The surface this nanobody covers, on an oxidoreductase from Actinacidiphila, is made of helices, strands and loops, with nonpolar and aromatic side chains next to positively charged ones.

Target sequence: MTILTPDLRALIESGPLTHLSTVNPDGSPQSTLIWIGLDGDDIVSAHMMLRQKVRNVQREPRVVLTFTAPATPGAMLAPYAFLHAKATVEEGGARDLLTRLGKVYVAPDYEFPLPPGEGYLLRYAVERVGGVGPWAPPM

Starting nanobody: EVQLVESGGGLVQAGGSLRLSCVASGIDLFLDLLAWYRQPPGNERDWVATIWSVYIDYADSVKGRFTVSRDNAKNTLYLQMNSLEPEDTATYYCWDTDERIWGQGTLVTVSS

Backbone model:
Amino acid sequence: MTILTPDLRALIESGPLTHLSTVNPDGSPQSTLIWIGLDGDDIVSAHMMLRQKVRNVQREPRVVLTFTAPATPGAMLAPYAFLHAKATVEEGGARDLLTRLGKVYVAPDYEFPLPPGEGYLLRYAVERVGGVGPWAPPM
Amino acid sequence: EVQLVESGGGLVQAGGSLRLSCVASGIDLFLDLLAWYRQPPGNERDWVATIWSVYIDYADSVKGRFTVSRDNAKNTLYLQMNSLEPEDTATYYCWDTDERIWGQGTLVTVSS
Repeated sequence: MTILTPDLRALIESGPLTHLSTVNPDGSPQSTLIWIGLDGDDIVSAHMMLRQKVRNVQREPRVVLTFTAPATPGAMLAPYAFLHAKATVEEGGARDLLTRLGKVYVAPDYEFPLPPGEGYLLRYAVERVGGVGPWAPPM
Repeated sequence: EVQLVESGGGLVQAGGSLRLSCVASGIDLFLDLLAWYRQPPGNERDWVATIWSVYIDYADSVKGRFTVSRDNAKNTLYLQMNSLEPEDTATYYCWDTDERIWGQGTLVTVSS
């Protein structure tokens, strides 16, 4: 059973600009832009340095991912998704993922300018989907 | 240990050019949402430009005159400012949106 419907998978694979919301040590939210991809039933992102978002996930794994789809001409609201997920941090795989995502988000022949190090891969196990679009539950 | 240090400000005549540098420590220049802001004397900070990944956007007032670039090997963000006008006089700051860190700023004065 997968919570990621075909329409949602297609949107994720299209390279949407994605906001990741995490929780800071003082309980306040942090929102950052990330690239995302798919690994089976999980969403993944990669980061080359230990950033606040990675430290936030290590402490509090409950996160939200939000992204938009292109508006239909004449529509007042562009479709969007929000995904409640549990995130985990893995060492390894970040370099390969950034290489793959650079080809999605930038261009098919893009070579991501990888700095030294193995980086961090974040894995998102999606628990709930909402928003406006074919991936959202009916009203 | 996350730090942004601007340099390259100074006095320049209208029509001139200047390149500002922002040396970053503990910041990923490609994957962090970075920006240039400026604060004219006696005014609030105004957005100048944003860079994330390969996406760059500029305020209308600087489009075509200012260019953001970066050198990942030097971990440095640049702002190339051409065709400077007296209205460009300000303290220029780099900003990391993700870490919520400002640099200390560098003053640019454009004389007429």

Residues are numbered sequentially along each chain, not by an antibody scheme. All structures and outcomes here are a model's predictions, plausible but unverified by experiment. Each round mutates the baseline, the best design so far.

Problem: Would Y to I at position 55, with D to Q at position 98, be expected to raise or lower binding?

Solution: Lower it sharply, most likely. Binder Y55 in CDR2 rests on target L17, while D98 in CDR3 lies against target T32 and hydrogen-bonds through its backbone to Q30. The variant has no reliable pose, and this round cannot separate the two mutations.

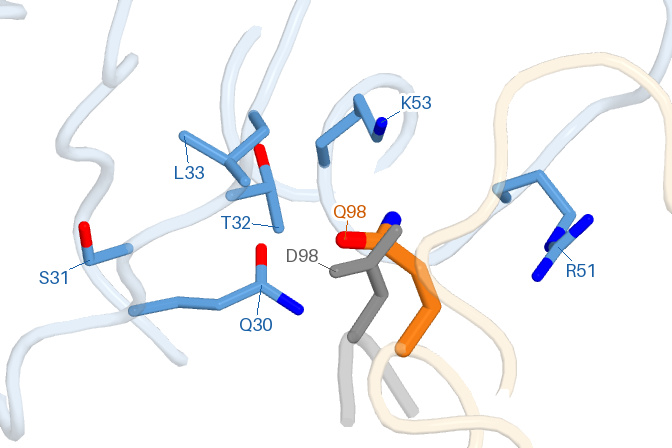
D to Q at position 98 near target Q30, T32, R51 and K53, with the old side chain gray, the new one orange and target residues blue. In every panel, a dashed line is a polar contact in that particular model; some don't hold up in repeat predictions, and the text doesn't count them.

Problem: With V to T at position 54, is binding predicted to be weaker or stronger?

Solution: Weaker, most likely. Binder V54 in CDR2 touches target V106 and Y110, whereas threonine keeps only V106. A hydroxyl probably suits this nonpolar spot poorly.

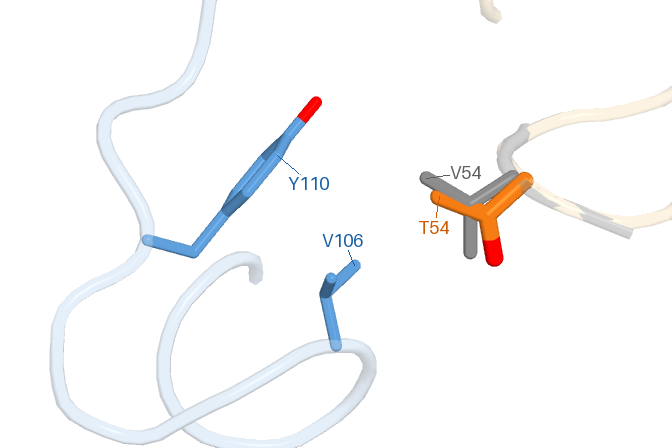
V to T at position 54, beside target V106 and Y110.

Problem: Is the modelled binding improved by D to E at position 32?

Solution: It appears not; little changes. This CDR1 acid keeps its salt bridge to target R51 and now also lies against it. Binder L31 trades target L98 for W35, V54 loses Y110, and G26 loses its backbone hydrogen bond to R51. The baseline keeps D32.

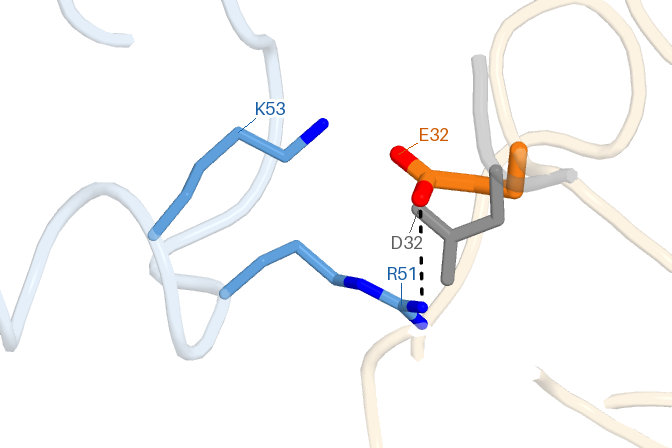
D to E at position 32, beside target R51 and K53.

Problem: Would L to W at position 31, with D to S at position 32, disrupt predicted binding?

Solution: Yes, severely. Binder L31 in CDR1 nestles against target L98 and F112, and D32 pairs with R51. The variant finds no convincing placement. Tryptophan may be too bulky and serine lacks the charge, so either could be responsible.

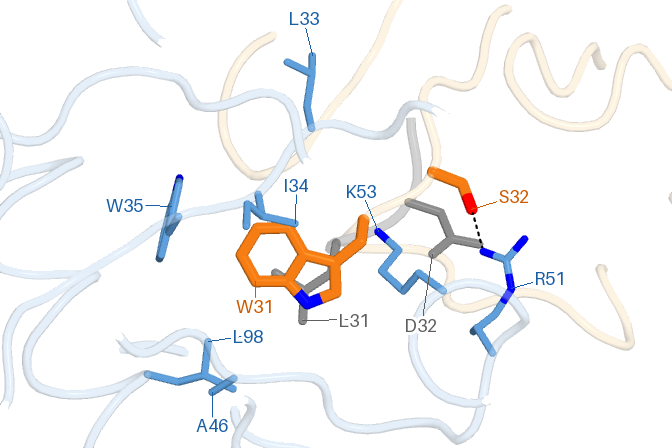
L to W at position 31 and D to S at position 32, near target W35, R51, K53 and L98.

Problem: Is D to Q at position 98, alone, expected to enhance or reduce affinity?

Solution: It is expected to reduce it greatly. The pose that held binder D98 against target Q30 and T32 becomes uncertain, so this mutation suffices to explain the first round. Target R51 and K53 are nearby, suggesting that the negative charge matters.

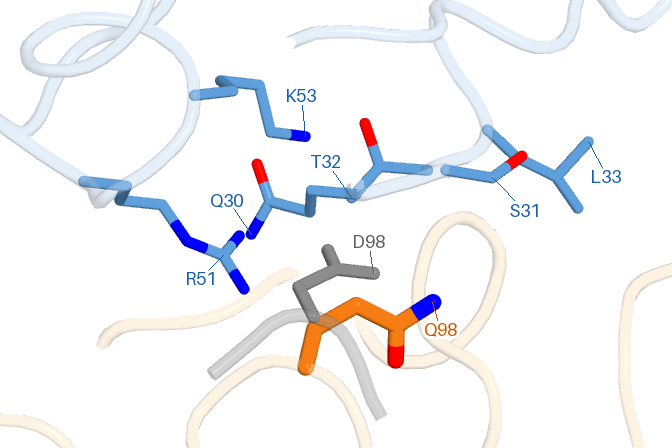
D to Q at position 98, near target Q30, T32, R51 and K53.

Problem: Would D to R at position 28 be expected to raise or lower binding?

Solution: Lower it considerably, most likely. Binder D28 in CDR1 touches target M49, and with arginine no dependable pose emerges. A long, positive side chain may be unwelcome near an already positive patch.

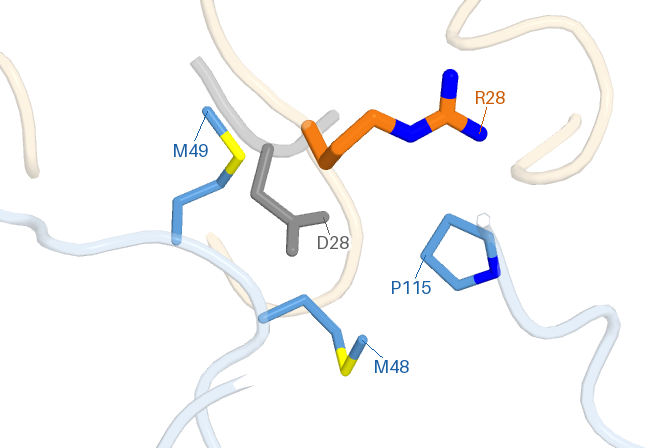
D to R at position 28, near target M48 and M49.

Problem: With D to L at position 98, is binding predicted to be weaker or stronger?

Solution: Much weaker, most likely. As with glutamine, the model cannot settle on a complex, leaving the contacts with target Q30 and T32 unsupported. Both replacements remove the charge, which is probably the shared cause.

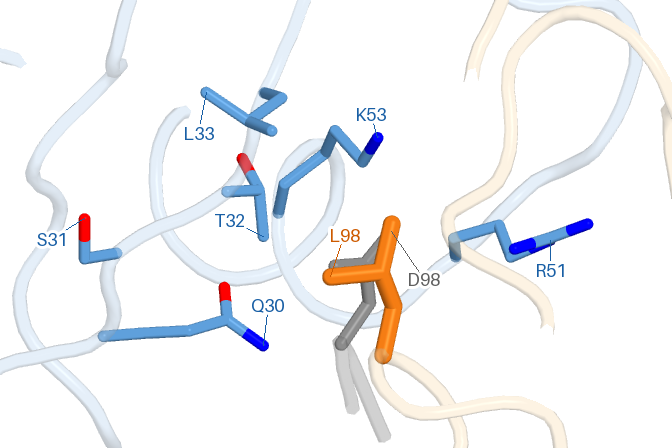
D to L at position 98, near target Q30, T32, R51 and K53.

Problem: Is the modelled binding improved by V to I at position 54?

Solution: It appears not; it stays about level, and V54 remains. Isoleucine keeps target V106 and loses Y110, just as threonine does. That points to polarity, more than the lost contact, as threonine's drawback.

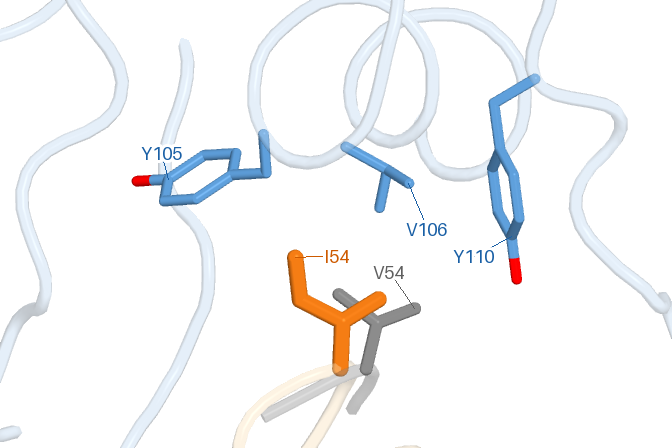
V to I at position 54, beside target V106 and Y110.

Problem: Would D to E at position 98, with E to D at position 99, disrupt predicted binding?

Solution: No, the pair enhances it and enters the baseline. Binder E98 keeps the contacts with target Q30 and T32, adds salt bridges to R51 and K53, and hydrogen-bonds to the backbone of Q52 and K53. The shorter D99 retains bridges to R51 and R55 but gives up its packing on R51 and its bond to the Q52 backbone.

Elsewhere, binder D32 gains a bridge to target K53, L31 reaches W35 and W52 bonds to the L33 backbone, while the G26 bond to R51 and the V54 contact with Y110 go. Glutamate's reach plausibly helps, though neither mutation is tested alone.

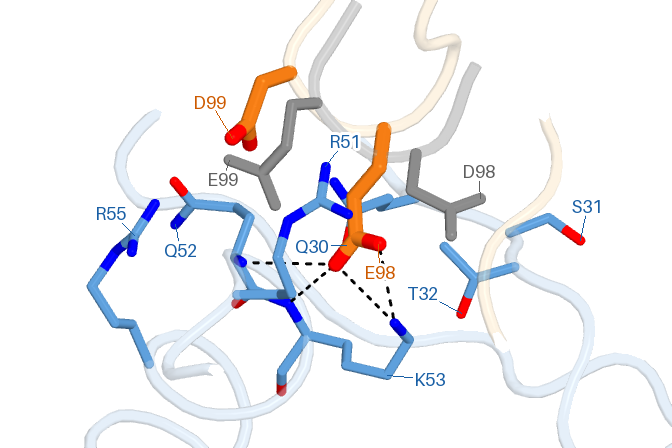
D to E at position 98 and E to D at position 99, near target R51, Q52, K53 and R55.

Problem: Is V to I at position 54, with D to H at position 99, expected to enhance or reduce affinity?

Solution: It is expected to reduce it greatly. Binder V54 touches target V106 and D99 bridges to R51 and R55, but the variant has no trustworthy pose. Since the earlier baseline tolerates isoleucine, suspicion falls on losing the acid.

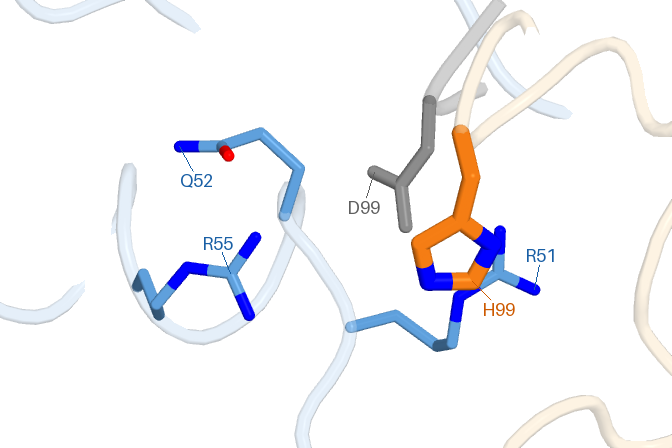
D to H at position 99, laid onto the baseline pose near target R51, Q52 and R55.

Problem: Would D to S at position 32, with E to L at position 98, be expected to raise or lower binding?

Solution: Lower it steeply, most likely. Both binder acids pair with target R51 and K53, and neither replacement can. The pose becomes unreliable, with each mutation's share unknown.

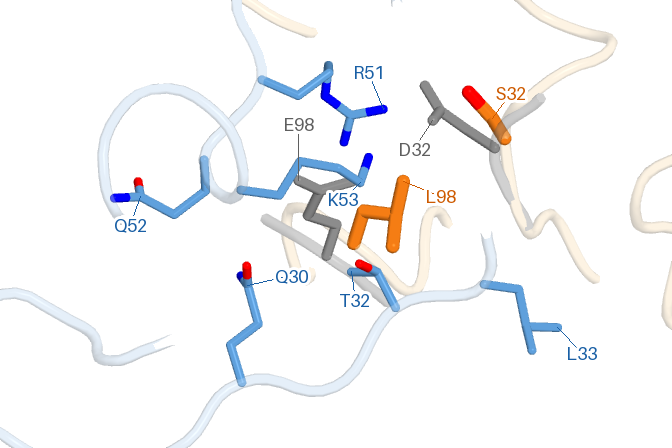
D to S at position 32 and E to L at position 98, laid onto the baseline pose near target R51 and K53.

Problem: With G to S at position 26 and D to G at position 32, is binding predicted to be weaker or stronger?

Solution: Far weaker, most likely. Binder G26 in CDR1 only grazes target M49 and R51, whereas D32 bridges to R51 and K53. No clear pose survives. The missing acid is the likelier cause, although replacing or adding glycine can also reshape a loop.

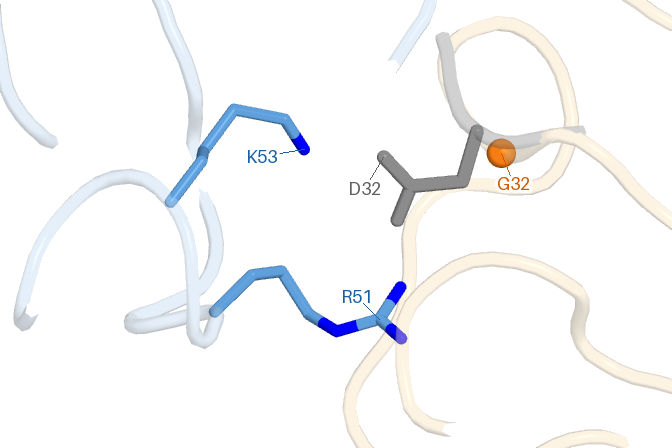
D to G at position 32, laid onto the baseline pose near target R51 and K53.

Problem: Is the modelled binding improved by Y to R at position 55?

Solution: It appears not; the two are roughly equal, and Y55 stays. Tyrosine leans on target L17 while arginine merely brushes it, so this contact seems to contribute little.

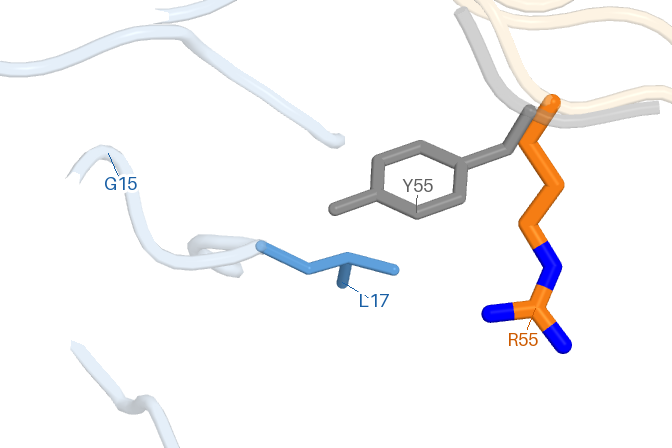
Y to R at position 55, near target G15 and L17.

Problem: Would T to D at position 97 disrupt predicted binding?

Solution: No, it enhances it, and D97 joins the baseline. Binder T97 in CDR3 has no lasting contact, and aspartate only skims target S31. Binder W52 loses its bond to the target L33 backbone, and D99 its bridge to R55. These contacts do not explain the gain, though extra negative charge may suit the positive patch.

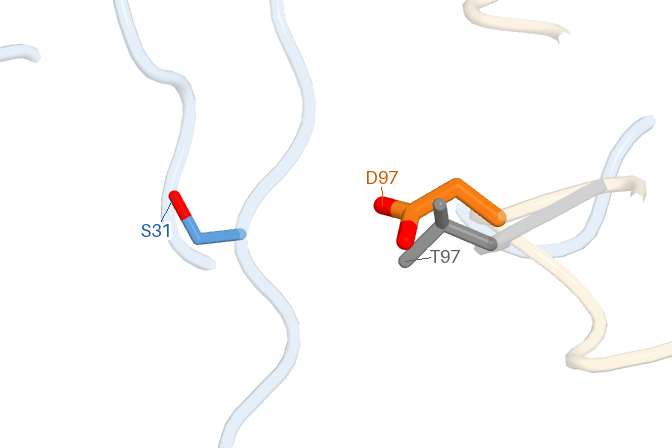
T to D at position 97, beside target S31.

Problem: Is F to V at position 30 expected to enhance or reduce affinity?

Solution: It is expected to enhance it, and V30 is carried forward. Binder F30 in CDR1 now touches target W35, V106 and F112, and valine keeps W35 and F112. Binder D28 also loses its contact with target M48 and its bonds to the M48 and M49 backbone. A smaller side chain may fit more easily, but the contacts alone do not account for the improvement.

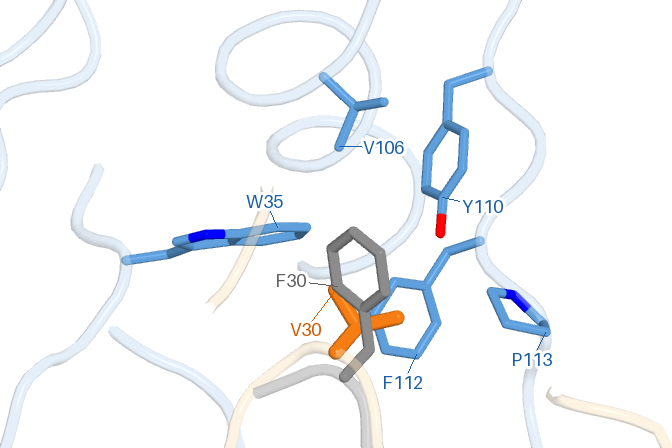
F to V at position 30, near target W35, V106 and F112.

Problem: Would E to S at position 98 be expected to raise or lower binding?

Solution: Lower it, most likely. Serine keeps only the backbone bond to target Q30, losing the salt bridges and the other contacts of E98. Binder D32 also lets go of target K53. New contacts from binder V2 to target R51 and from D99 to Q52 apparently cannot replace the acid, so E98 stays.

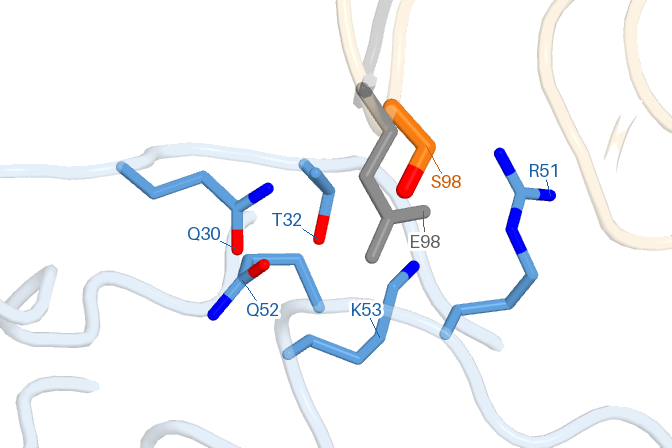
E to S at position 98, near target Q30, R51, Q52 and K53.

The best design carries V30, D97, E98 and D99. It is predicted to bind far better than the starting nanobody, with a confidently modelled interface.

Final sequence: EVQLVESGGGLVQAGGSLRLSCVASGIDLVLDLLAWYRQPPGNERDWVATIWSVYIDYADSVKGRFTVSRDNAKNTLYLQMNSLEPEDTATYYCWDDEDRIWGQGTLVTVSS

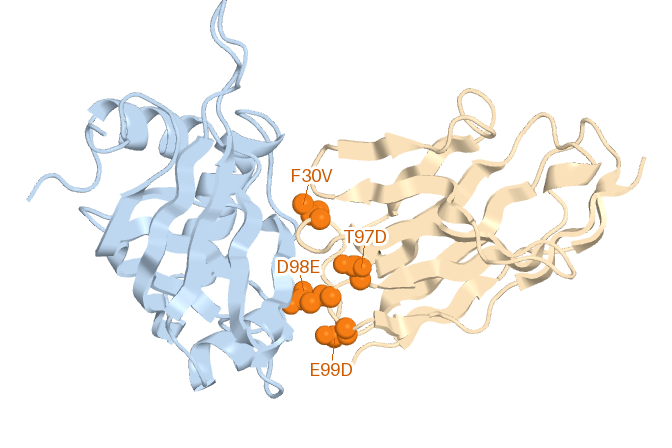
The final complex, with the target pale blue, the binder pale orange and the side chains that differ from the start as orange spheres.

The predictions favor acids facing target R51 and K53. Binder D32 and E98 pair with both, D96 and D99 pair with R51, and D97 helps with almost no contact. Position 98 has the clearest need for an acid, while the evidence at 32 and 99 comes from paired mutations.

They also favor modest nonpolar side chains beside this charged patch: binder V30 and L31 against target W35 and F112, and valine or isoleucine at 54 against V106. Binder W52, never varied, covers target L17, L33, I34 and W35, while position 55 accepts tyrosine or arginine. The changes to avoid are removing the interface acids, placing arginine at 28 and putting polar threonine at 54.